The starting design was an antibody Fv modelled against the dimerization/phospho-acceptor domain of a gammaproteobacterial histidine kinase. All structures and binding effects described here, however plausible, were computed rather than measured. Residues are numbered sequentially along each chain.

Target sequence: TRHLQDQLARHERLSSLGRMVASLAHQIRTPLSAALIYASHLTDEQLPAATHQRFAGRLKERLHELEHQVRDMLVFARGELPLTDRVTPGM

Starting design: VH: EVQLVESGGGLVKPGGSLKLSCAASGFTFSSYYMSWVRQTPEKRLEWVAMINKDGSSTYYPDSVKGRFTISRDNAKNTLYLQMSSLRSEDTAMYYCARLRGIRTLAYWGQGTLVTVSS VL: DIQMTQSPASQSASLGESVTITCLASQTVSAAVAWYQQKPGKSPQLLIYANDFLADGVPSRFSGSGSGTKFSFKISSLQAEDFVSYYCQQGSITTMTFGGGTKLEIK

The two are predicted to dock like this:
């Protein structure tokens, strides 16, 4: 009985970690994808100055978002390990 | 002036093979990602292949992966699509396209028709 | 793969009116939505890219907007040559997919 309860708890923790990892990967992928797209336009095209500034500004914004998400992950990882059932923060 | 001229389309039986070519002019061919996009008789547009500047990376949707191969010859300014194991659903007008950046299809050729029929 | 659901499939409008075409993505799309115009018998032509950037030489009556999963394309002050077909397209890191198209017809 105790062995079965331990296996169920372990399964729930592994499932929760899996969902959390998938959520974090998606949150990183989104600003990363946008940054790559903006950079590709800046490097592969001759753009009017105003359009160049628009792409550069958007690239900078996505890199700041990525920096914040990585920072949040490091803070979460440092504080998360004792509480395996904790709900993952939205980003 | 950017020009893309496709050729090699035709009638082919299911299971057959066909190689399409796209002759490029009016720009530095080796400086751009290239792609093949098809339009079905129902007018749906479907991306079928993309290749980076030097041909070292190729990308395909699951629907054609393993059956289609994109390649380029930068010395001849030519893009290719080798199609094999053709099916009736591959019937379409096939367009060659030059990318703007890495995901925008900025210039399109006139297309070459591929019909897969018994 | 990210699916793009484009609506409406067809739309009637009069000269001088404005119309809006919508694409819904099945997942978040970052910065790679483009809109194309296709005249009968011709290949598609780029109008809008990176969600809301106007392609070179395209009249300013065309515009794009949206983020996340919902993207819109607007034509203001419709001209006779605008009554043709339009497609949205998303690009992810690994794939590109198109909406089903919208045929714009004159009333």
């Amino acid at each position: 009985t105790r062995h079965l309860q331990d296996q169920l708890a372990r399964h729930e923790r592994l499932s929760s970690l899996g969902r959390m990892v998938a959520s974090l990967a998606h949150q990183i992928r989104t600003p990363l994808s946008a940054a790559l797209i903006y950079a590709s336009h800046l490097t592969d095209e001759q753009l009017p100055a105003a359009t160049h500034q628009r792409f550069a500004g958007r690239l900078k914004e996505r890199l700041h978002e990525l920096e914040h998400q990585v920072r949040d992950m490091l803070v979460f990882a440092r504080g998360e390990l004792p509480l395996t059932d904790r709900v993952t923060p939205g980003m | 002036e950017v020009q893309l001229v496709e050729s090699g389309g035709g009638l082919v039986k299911p299971g057959g093979s066909l190689k399409l070519s796209c002759a490029a002019s009016g720009f530095t061919f080796s400086s751009y990602y290239m792609s093949w996009v098809r339009q079905t008789p129902e007018k749906r547009l479907e991306w079928v292949a993309m290749i980076n500047k030097d041909g070292s990376s190729t990308y395909y949707p699951d629907s054609v992966k393993g059956r289609f191969t994109i390649s380029r010859d930068n010395a001849k300014n030519t893009l290719y699509l080798q199609m094999s194991s053709l099916r009736s659903e591959d019937t379409a007008m096939y367009y060659c396209a030059r990318l703007r950046g890495i995901r925008t299809l900025a210039y399109w050729g006139q297309g070459t028709l591929v019909t897969v029929s018994s | 793969d990210i699916q793009m659901t484009q609506s409406p499939a067809s739309q009637s409008a009069s000269l001088g009116e404005s119309v809006t075409i919508t694409c819904l993505a099945s997942q978040t799309v970052s910065a790679a939505v483009a809109w194309y115009q296709q005249k009968p018998g011709k290949s598609p032509q780029l109008l809008i890219y990176a969600n809301d950037f106007l392609a070179d030489g395209v009249p300013s009556r065309f515009s794009g907007s949206g983020s996340g999963t919902k993207f819109s394309f607007k034509i203001s002050s419709l001209q006779a040559e605008d009554f043709v077909s339009y497609y949205c397209q998303q690009g992810s890191i690994t794939t590109m997919t198109f909406g089903g198209g919208t045929k714009l017809e004159i009333k």

The light chain lay against two helical stretches of the target. On the first, light-chain Ser30, Ala31, Ala32 and Ile93 covered the surface from target Arg29 to Tyr38. On the second, light-chain Tyr49, Ala50 and Phe53 gathered around target Phe55, while light-chain Asp52 formed salt bridges with target Arg54 and Arg58. Heavy-chain Ile102 rested on target Ser40, and heavy-chain Lys53 and Arg100 paired with Asp44 and Glu45, respectively, in the target's connecting loop. This design was the initial baseline, the design against which a variant was judged.

## Variant 1

Once light-chain S30F and I93T were made, the predicted interaction with the target stayed about the same as in the baseline. In CDR-L1, Ser30 had hydrogen-bonded to the backbone of target Thr30 and packed against target Ser33 and Ala34; the phenylalanine lay against target Thr30 and Ser33 without that bond. In CDR-L3, the threonine gave up the contacts of Ile93 with target Arg29 and Ser33, and light-chain Ala32 also left target Ile37. Aromatic packing may have offset these losses. The baseline was retained.

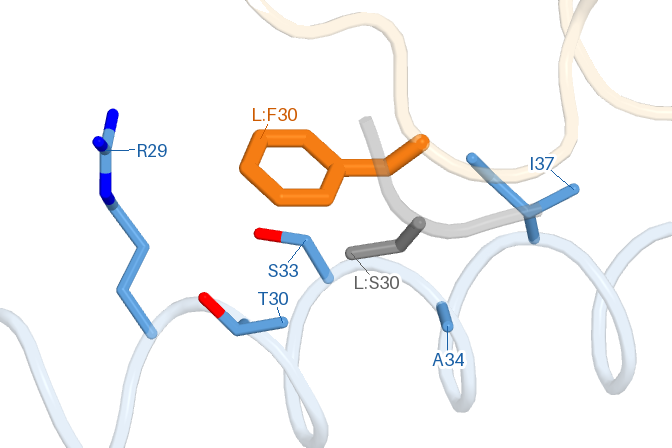
Light-chain S30F near target Thr30, Ser33 and Ala34, with the old side chain in gray, the new one in orange and target residues in blue. Each close-up shows one of several predicted models, with close polar atoms joined by dashes; the description keeps to bonds found in a majority of the models.

## Variant 2

Relative to the baseline, light-chain A50P and D52N sharply lowered predicted affinity. Both lay in CDR-L2, where Ala50 had touched target Phe55 and Asp52 had paired with target Arg54 and Arg58. The variant could not be placed reliably. Neutral asparagine cannot form salt bridges and proline restricts the backbone, so either edit could have been responsible. Neither was kept.

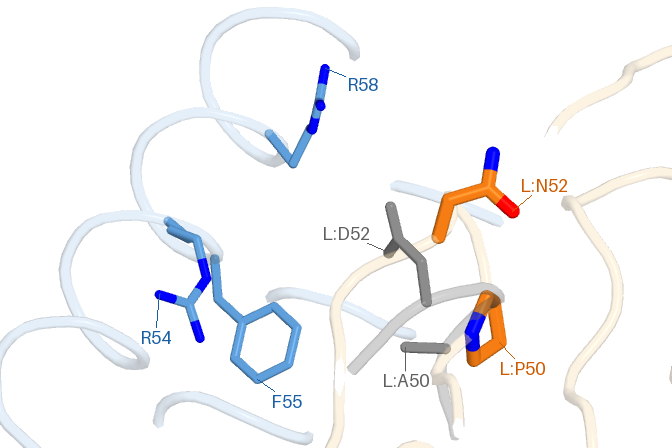
Light-chain A50P and D52N beside target Arg54, Phe55 and Arg58.

## Variant 3

Introduced into this binder, heavy-chain G101T and light-chain F53V were a major setback for predicted binding. The backbone of Gly101, in CDR-H3, had hydrogen-bonded to target Glu45, and the Phe53 ring had spanned target Thr51, Arg54, Phe55 and Arg58. No dependable binding mode emerged. Valine was probably too small to cover that patch, and threonine may have strained the loop. The pair was discarded.

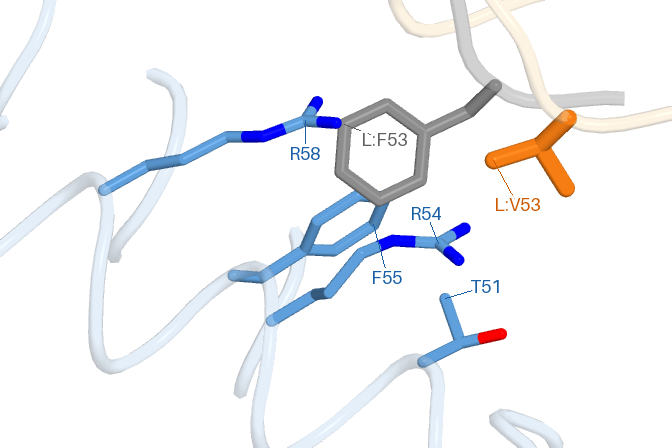
Light-chain F53V with target Thr51, Arg54, Phe55 and Arg58.

## Variant 4

With heavy-chain Y32W and light-chain Y49E in place, the modelled interaction was severely undermined. Tyr32, in CDR-H1, had only grazed target Asp44, whereas the framework residue Tyr49 had packed against target His41 and Phe55. The variant's position was uncertain. Putting a charge in place of a ring between aromatic partners was a plausible cause, although the bulkier tryptophan could have contributed. The baseline stood.

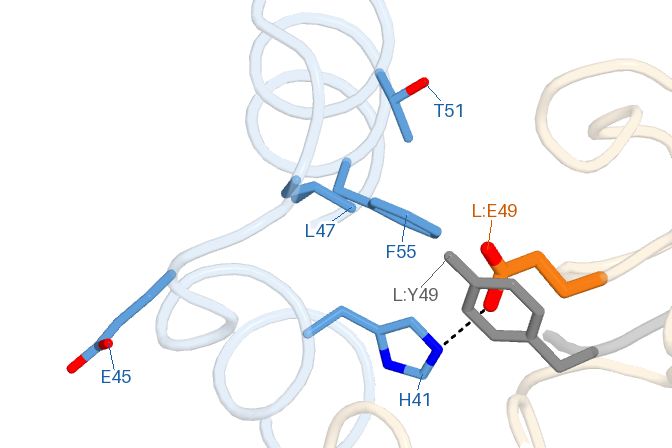
Light-chain Y49E near target His41, Glu45 and Phe55.

## Variant 5

Against the baseline, light-chain S30Y and A32L reduced expected affinity. The tyrosine touched only target Thr30, losing the serine's hydrogen bond and its packing with target Ser33 and Ala34. The leucine kept the alanine's contact with target Ile37 and also reached target Tyr38. Enlarging both CDR-L1 residues at once may have spoiled the fit against the helix, and the edits were dropped.

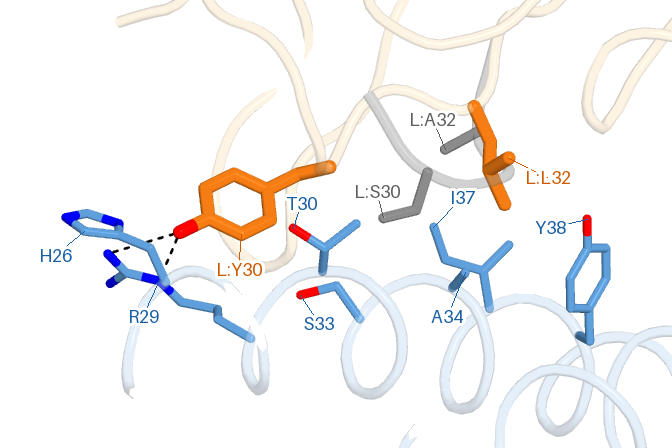
Light-chain S30Y and A32L facing target Thr30, Ser33, Ala34, Ile37 and Tyr38.

## Variant 6

Light-chain S30T and Y49D were a setback for computed binding. The threonine packed against target Thr30 but lacked the serine's hydrogen bond. The aspartate hydrogen-bonded to target His41 in place of the tyrosine's packing with His41 and Phe55. Nearby, light-chain Ala50 lost target Phe55 and light-chain Phe53 lost target Arg58. Heavy-chain Ser31 and Tyr32 gained hydrogen bonds to target Glu45 and Asp44, respectively, but these apparently could not compensate for the loosened aromatic cluster. The variant was set aside.

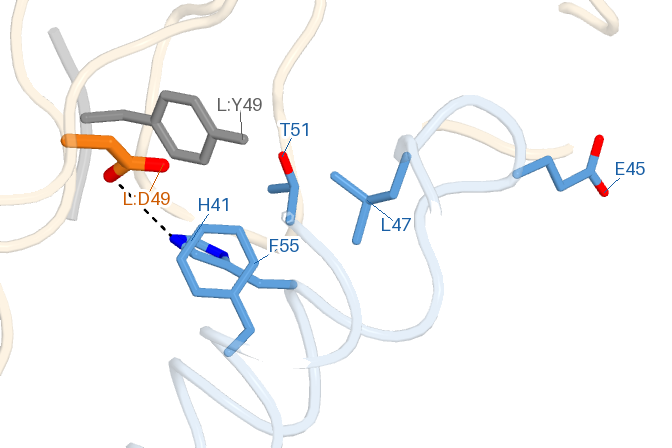
Light-chain Y49D with target His41, Glu45 and Phe55.

## Variant 7

After heavy-chain G101Y and light-chain T28L, the predicted interaction was greatly weakened. Thr28, in CDR-L1, had merely brushed target Thr30, while Gly101 had held its backbone against target Glu45. The new complex was too uncertain to interpret. As with threonine earlier, a side chain at heavy-chain position 101 may have obstructed that close approach. Neither edit was carried forward.

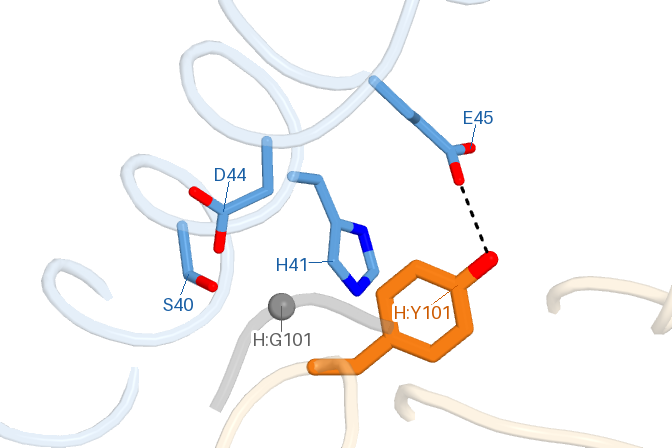
Heavy-chain G101Y near target Ser40, His41, Asp44 and Glu45.

## Variant 8

Compared with the baseline, heavy-chain G101D and light-chain I93V lowered predicted affinity. No reliable arrangement showed what became of the Gly101 bond to target Glu45 or the Ile93 packing with target Arg29 and Ser33. Aspartate would add both bulk and negative charge beside an acidic target loop. It seemed the likelier cause, since Ile93 had been replaced in variant 1 without net cost. The baseline was unchanged.

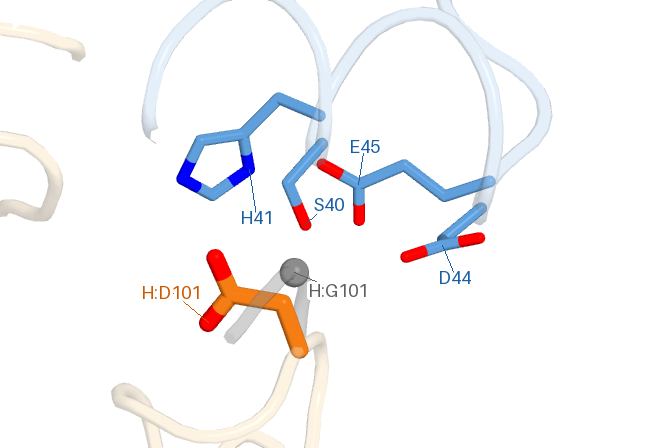
Heavy-chain G101D beside target His41, Asp44 and Glu45.

## Variant 9

In this binder, heavy-chain R100N and light-chain A32K were a large setback for modelled binding. Arg100, in CDR-H3, had packed against target Glu45 and formed a salt bridge with it, and Ala32 had touched target Ile37. The variant found no well-defined placement. A long, charged lysine would suit that hydrophobic contact poorly, but its effect could not be separated from the arginine's removal. Both edits were rejected.

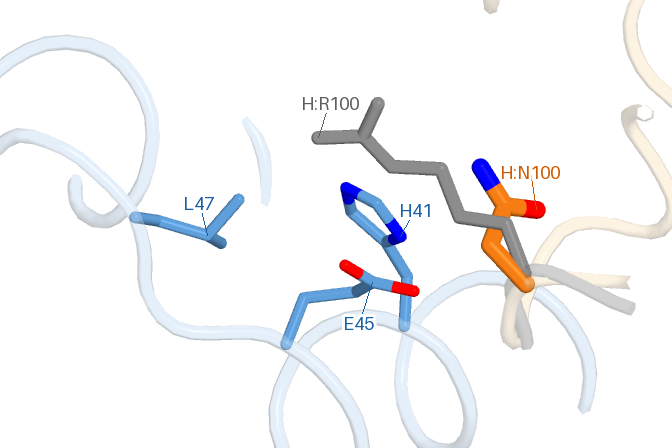
Heavy-chain R100N with target His41, Glu45 and Leu47.

## Variant 10

Once heavy-chain R100H and G101D were made, the computed interaction was strongly undermined. Both original residues had engaged target Glu45, and the variant's contacts could not be assigned with confidence. Swapping arginine for a mostly neutral histidine while adding aspartate made CDR-H3 more negative, which may have repelled the acidic loop. The baseline remained in place.

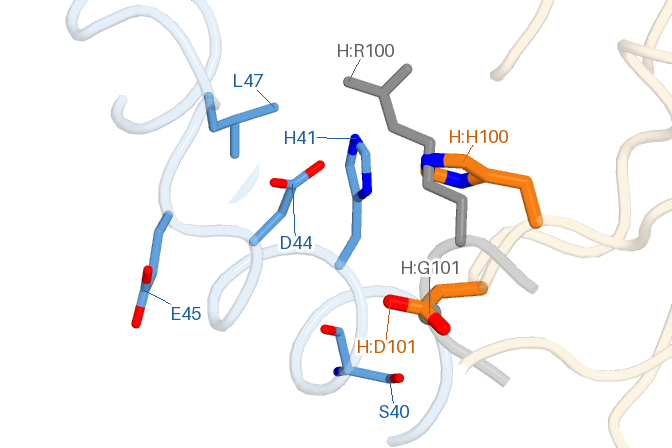
Heavy-chain R100H and G101D near target His41, Asp44 and Glu45.

## Variant 11

Measured against the baseline in the model, heavy-chain R100S and R103N raised predicted affinity. The serine abandoned the salt bridge to target Glu45 and only skimmed target His41 and Asp44. Arg103 had scarcely reached target Ile37, whereas the asparagine packed against it and hydrogen-bonded to target His41. Heavy-chain Ser31 gained a hydrogen bond to target Glu45, and the heavy-chain Gly101 backbone gained one to target Asp44, although light-chain Ala32 lost target Ile37.

Shorter side chains may have let CDR-H3 settle closer. The Arg100 salt bridge was evidently dispensable in this combination, so its loss alone need not explain variants 9 and 10. This variant became the baseline.

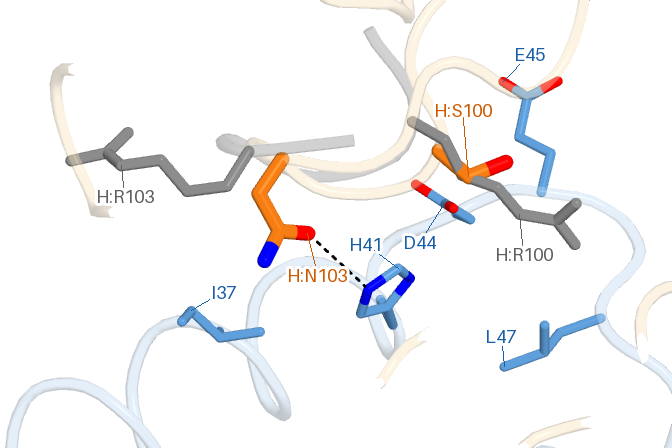
Heavy-chain R100S and R103N with target Ile37, His41, Asp44 and Glu45.

## Variant 12

Introduced into the new baseline, heavy-chain K53H and light-chain D52N were a severe setback for predicted binding. By now Lys53, in CDR-H2, only grazed target Thr43, while Asp52 held salt bridges to target Arg54 and Arg58 and a backbone hydrogen bond to Arg54. As in variant 2, which shared D52N, no trustworthy complex resulted. The recurrence pointed to the lost negative charge without proving its role. The edits were not retained.

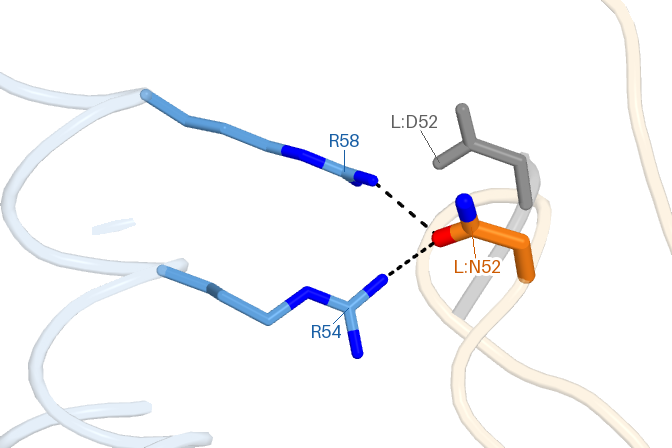
Light-chain D52N opposite target Arg54 and Arg58.

## Variant 13

With heavy-chain I102L and N103R made, the expected interaction was much weaker. The leucine still packed against target Ser40 but lacked the backbone hydrogen bond that Ile102 had made to it. The restored arginine touched target Ile37 without the asparagine's bond to target His41. Hydrogen bonds from heavy-chain Ser31 to target Glu45 and from the light-chain Asp52 backbone to target Arg54 also vanished, suggesting that small changes in CDR-H3 unsettled the wider interface. The baseline was kept.

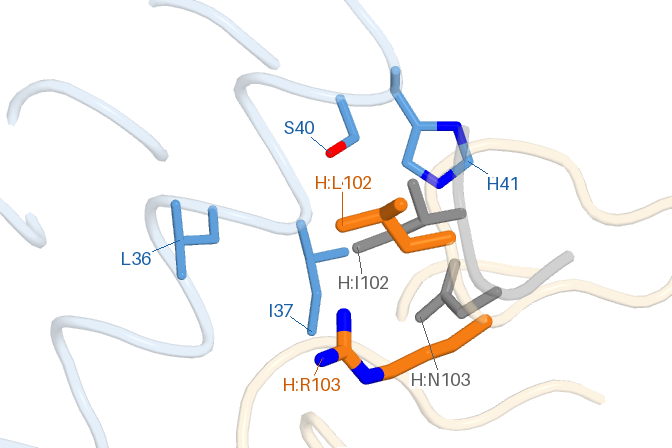
Heavy-chain I102L and N103R against target Ile37, Ser40 and His41.

## Variant 14

Relative to the baseline, light-chain S30L and F53W greatly lowered modelled affinity. Ser30 had bonded to the backbone of target Thr30 and packed against target Thr30 and Ala34, while Phe53 had covered the patch around target Phe55. The variant's orientation was unresolved. Because light-chain position 30 had accommodated phenylalanine in variant 1, an oversized tryptophan was the more likely culprit. Neither edit was adopted.

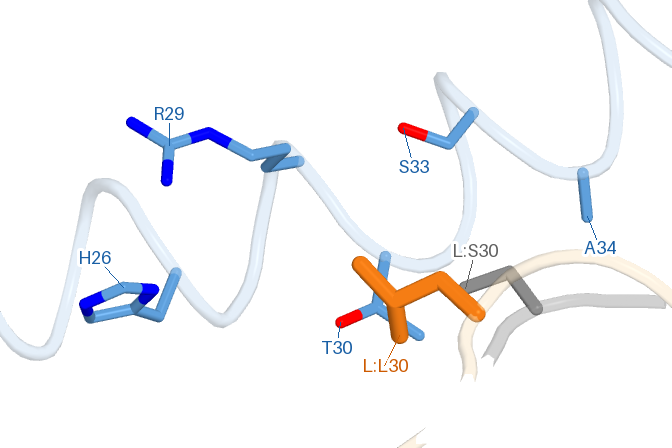
Light-chain S30L, with the variant laid onto the earlier design's pose, near target Thr30, Ser33 and Ala34.

## Variant 15

Heavy-chain L105P and light-chain N51D were an improvement for predicted binding. Neither position, in CDR-H3 and CDR-L2 respectively, touched the target consistently before or after. Light-chain Ala31 gained packing with target Ile37, while light-chain Ser30 lost its hydrogen bond to target Thr30 and its contact with target Ala34. These shifts did not explain the gain. Proline may have stiffened CDR-H3, or aspartate may have complemented the target's arginines from a distance. Both edits were carried forward.

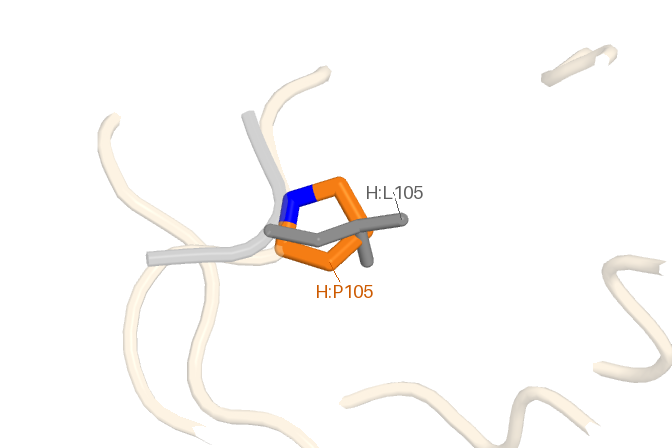
Heavy-chain L105P, with no target residue close enough to be drawn.

## Final design and target preferences

Variant 15 was the best design overall, carrying heavy-chain R100S, R103N and L105P and light-chain N51D. It was predicted to bind far better than the starting design, with moderate confidence in the modelled interface.

Final design: VH: EVQLVESGGGLVKPGGSLKLSCAASGFTFSSYYMSWVRQTPEKRLEWVAMINKDGSSTYYPDSVKGRFTISRDNAKNTLYLQMSSLRSEDTAMYYCARLSGINTPAYWGQGTLVTVSS VL: DIQMTQSPASQSASLGESVTITCLASQTVSAAVAWYQQKPGKSPQLLIYADDFLADGVPSRFSGSGSGTKFSFKISSLQAEDFVSYYCQQGSITTMTFGGGTKLEIK

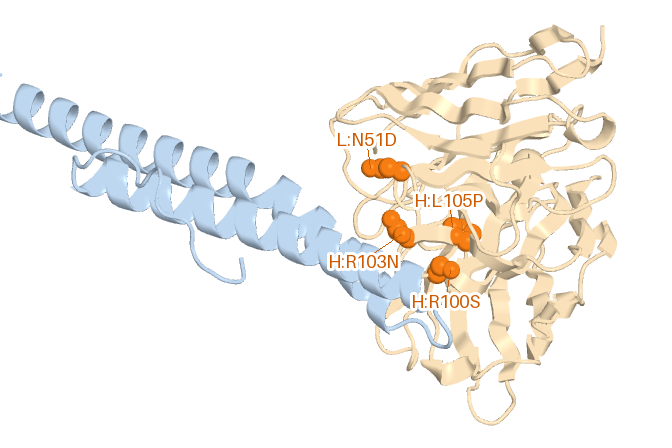
The whole final complex, with the target in pale blue, the binder in pale orange and side chains that differ from the start as orange spheres.

Because edits always came in pairs, preferences at single positions remained inferences. Around target Phe55, the predictions favored an aromatic cluster of light-chain Tyr49 and Phe53 with a small Ala50, and a negatively charged light-chain Asp52 facing target Arg54 and Arg58. Along the other helix, they favored compact residues: light-chain Ala31 against target Ala34, Ile37 and Tyr38, heavy-chain Asn103 against target Ile37, and heavy-chain Ile102 packing and backbone-bonding to target Ser40. At the acidic loop, they favored neutral hydrogen bonding, from heavy-chain Ser31 and Tyr32 to target Glu45 and from the heavy-chain Gly101 backbone to target Asp44, with a small serine at heavy-chain position 100.

The predictions argued against any replacement tried for heavy-chain Gly101 and, in the light chain, against acids at position 49, neutralizing Asp52, resizing Phe53 or enlarging Ala32.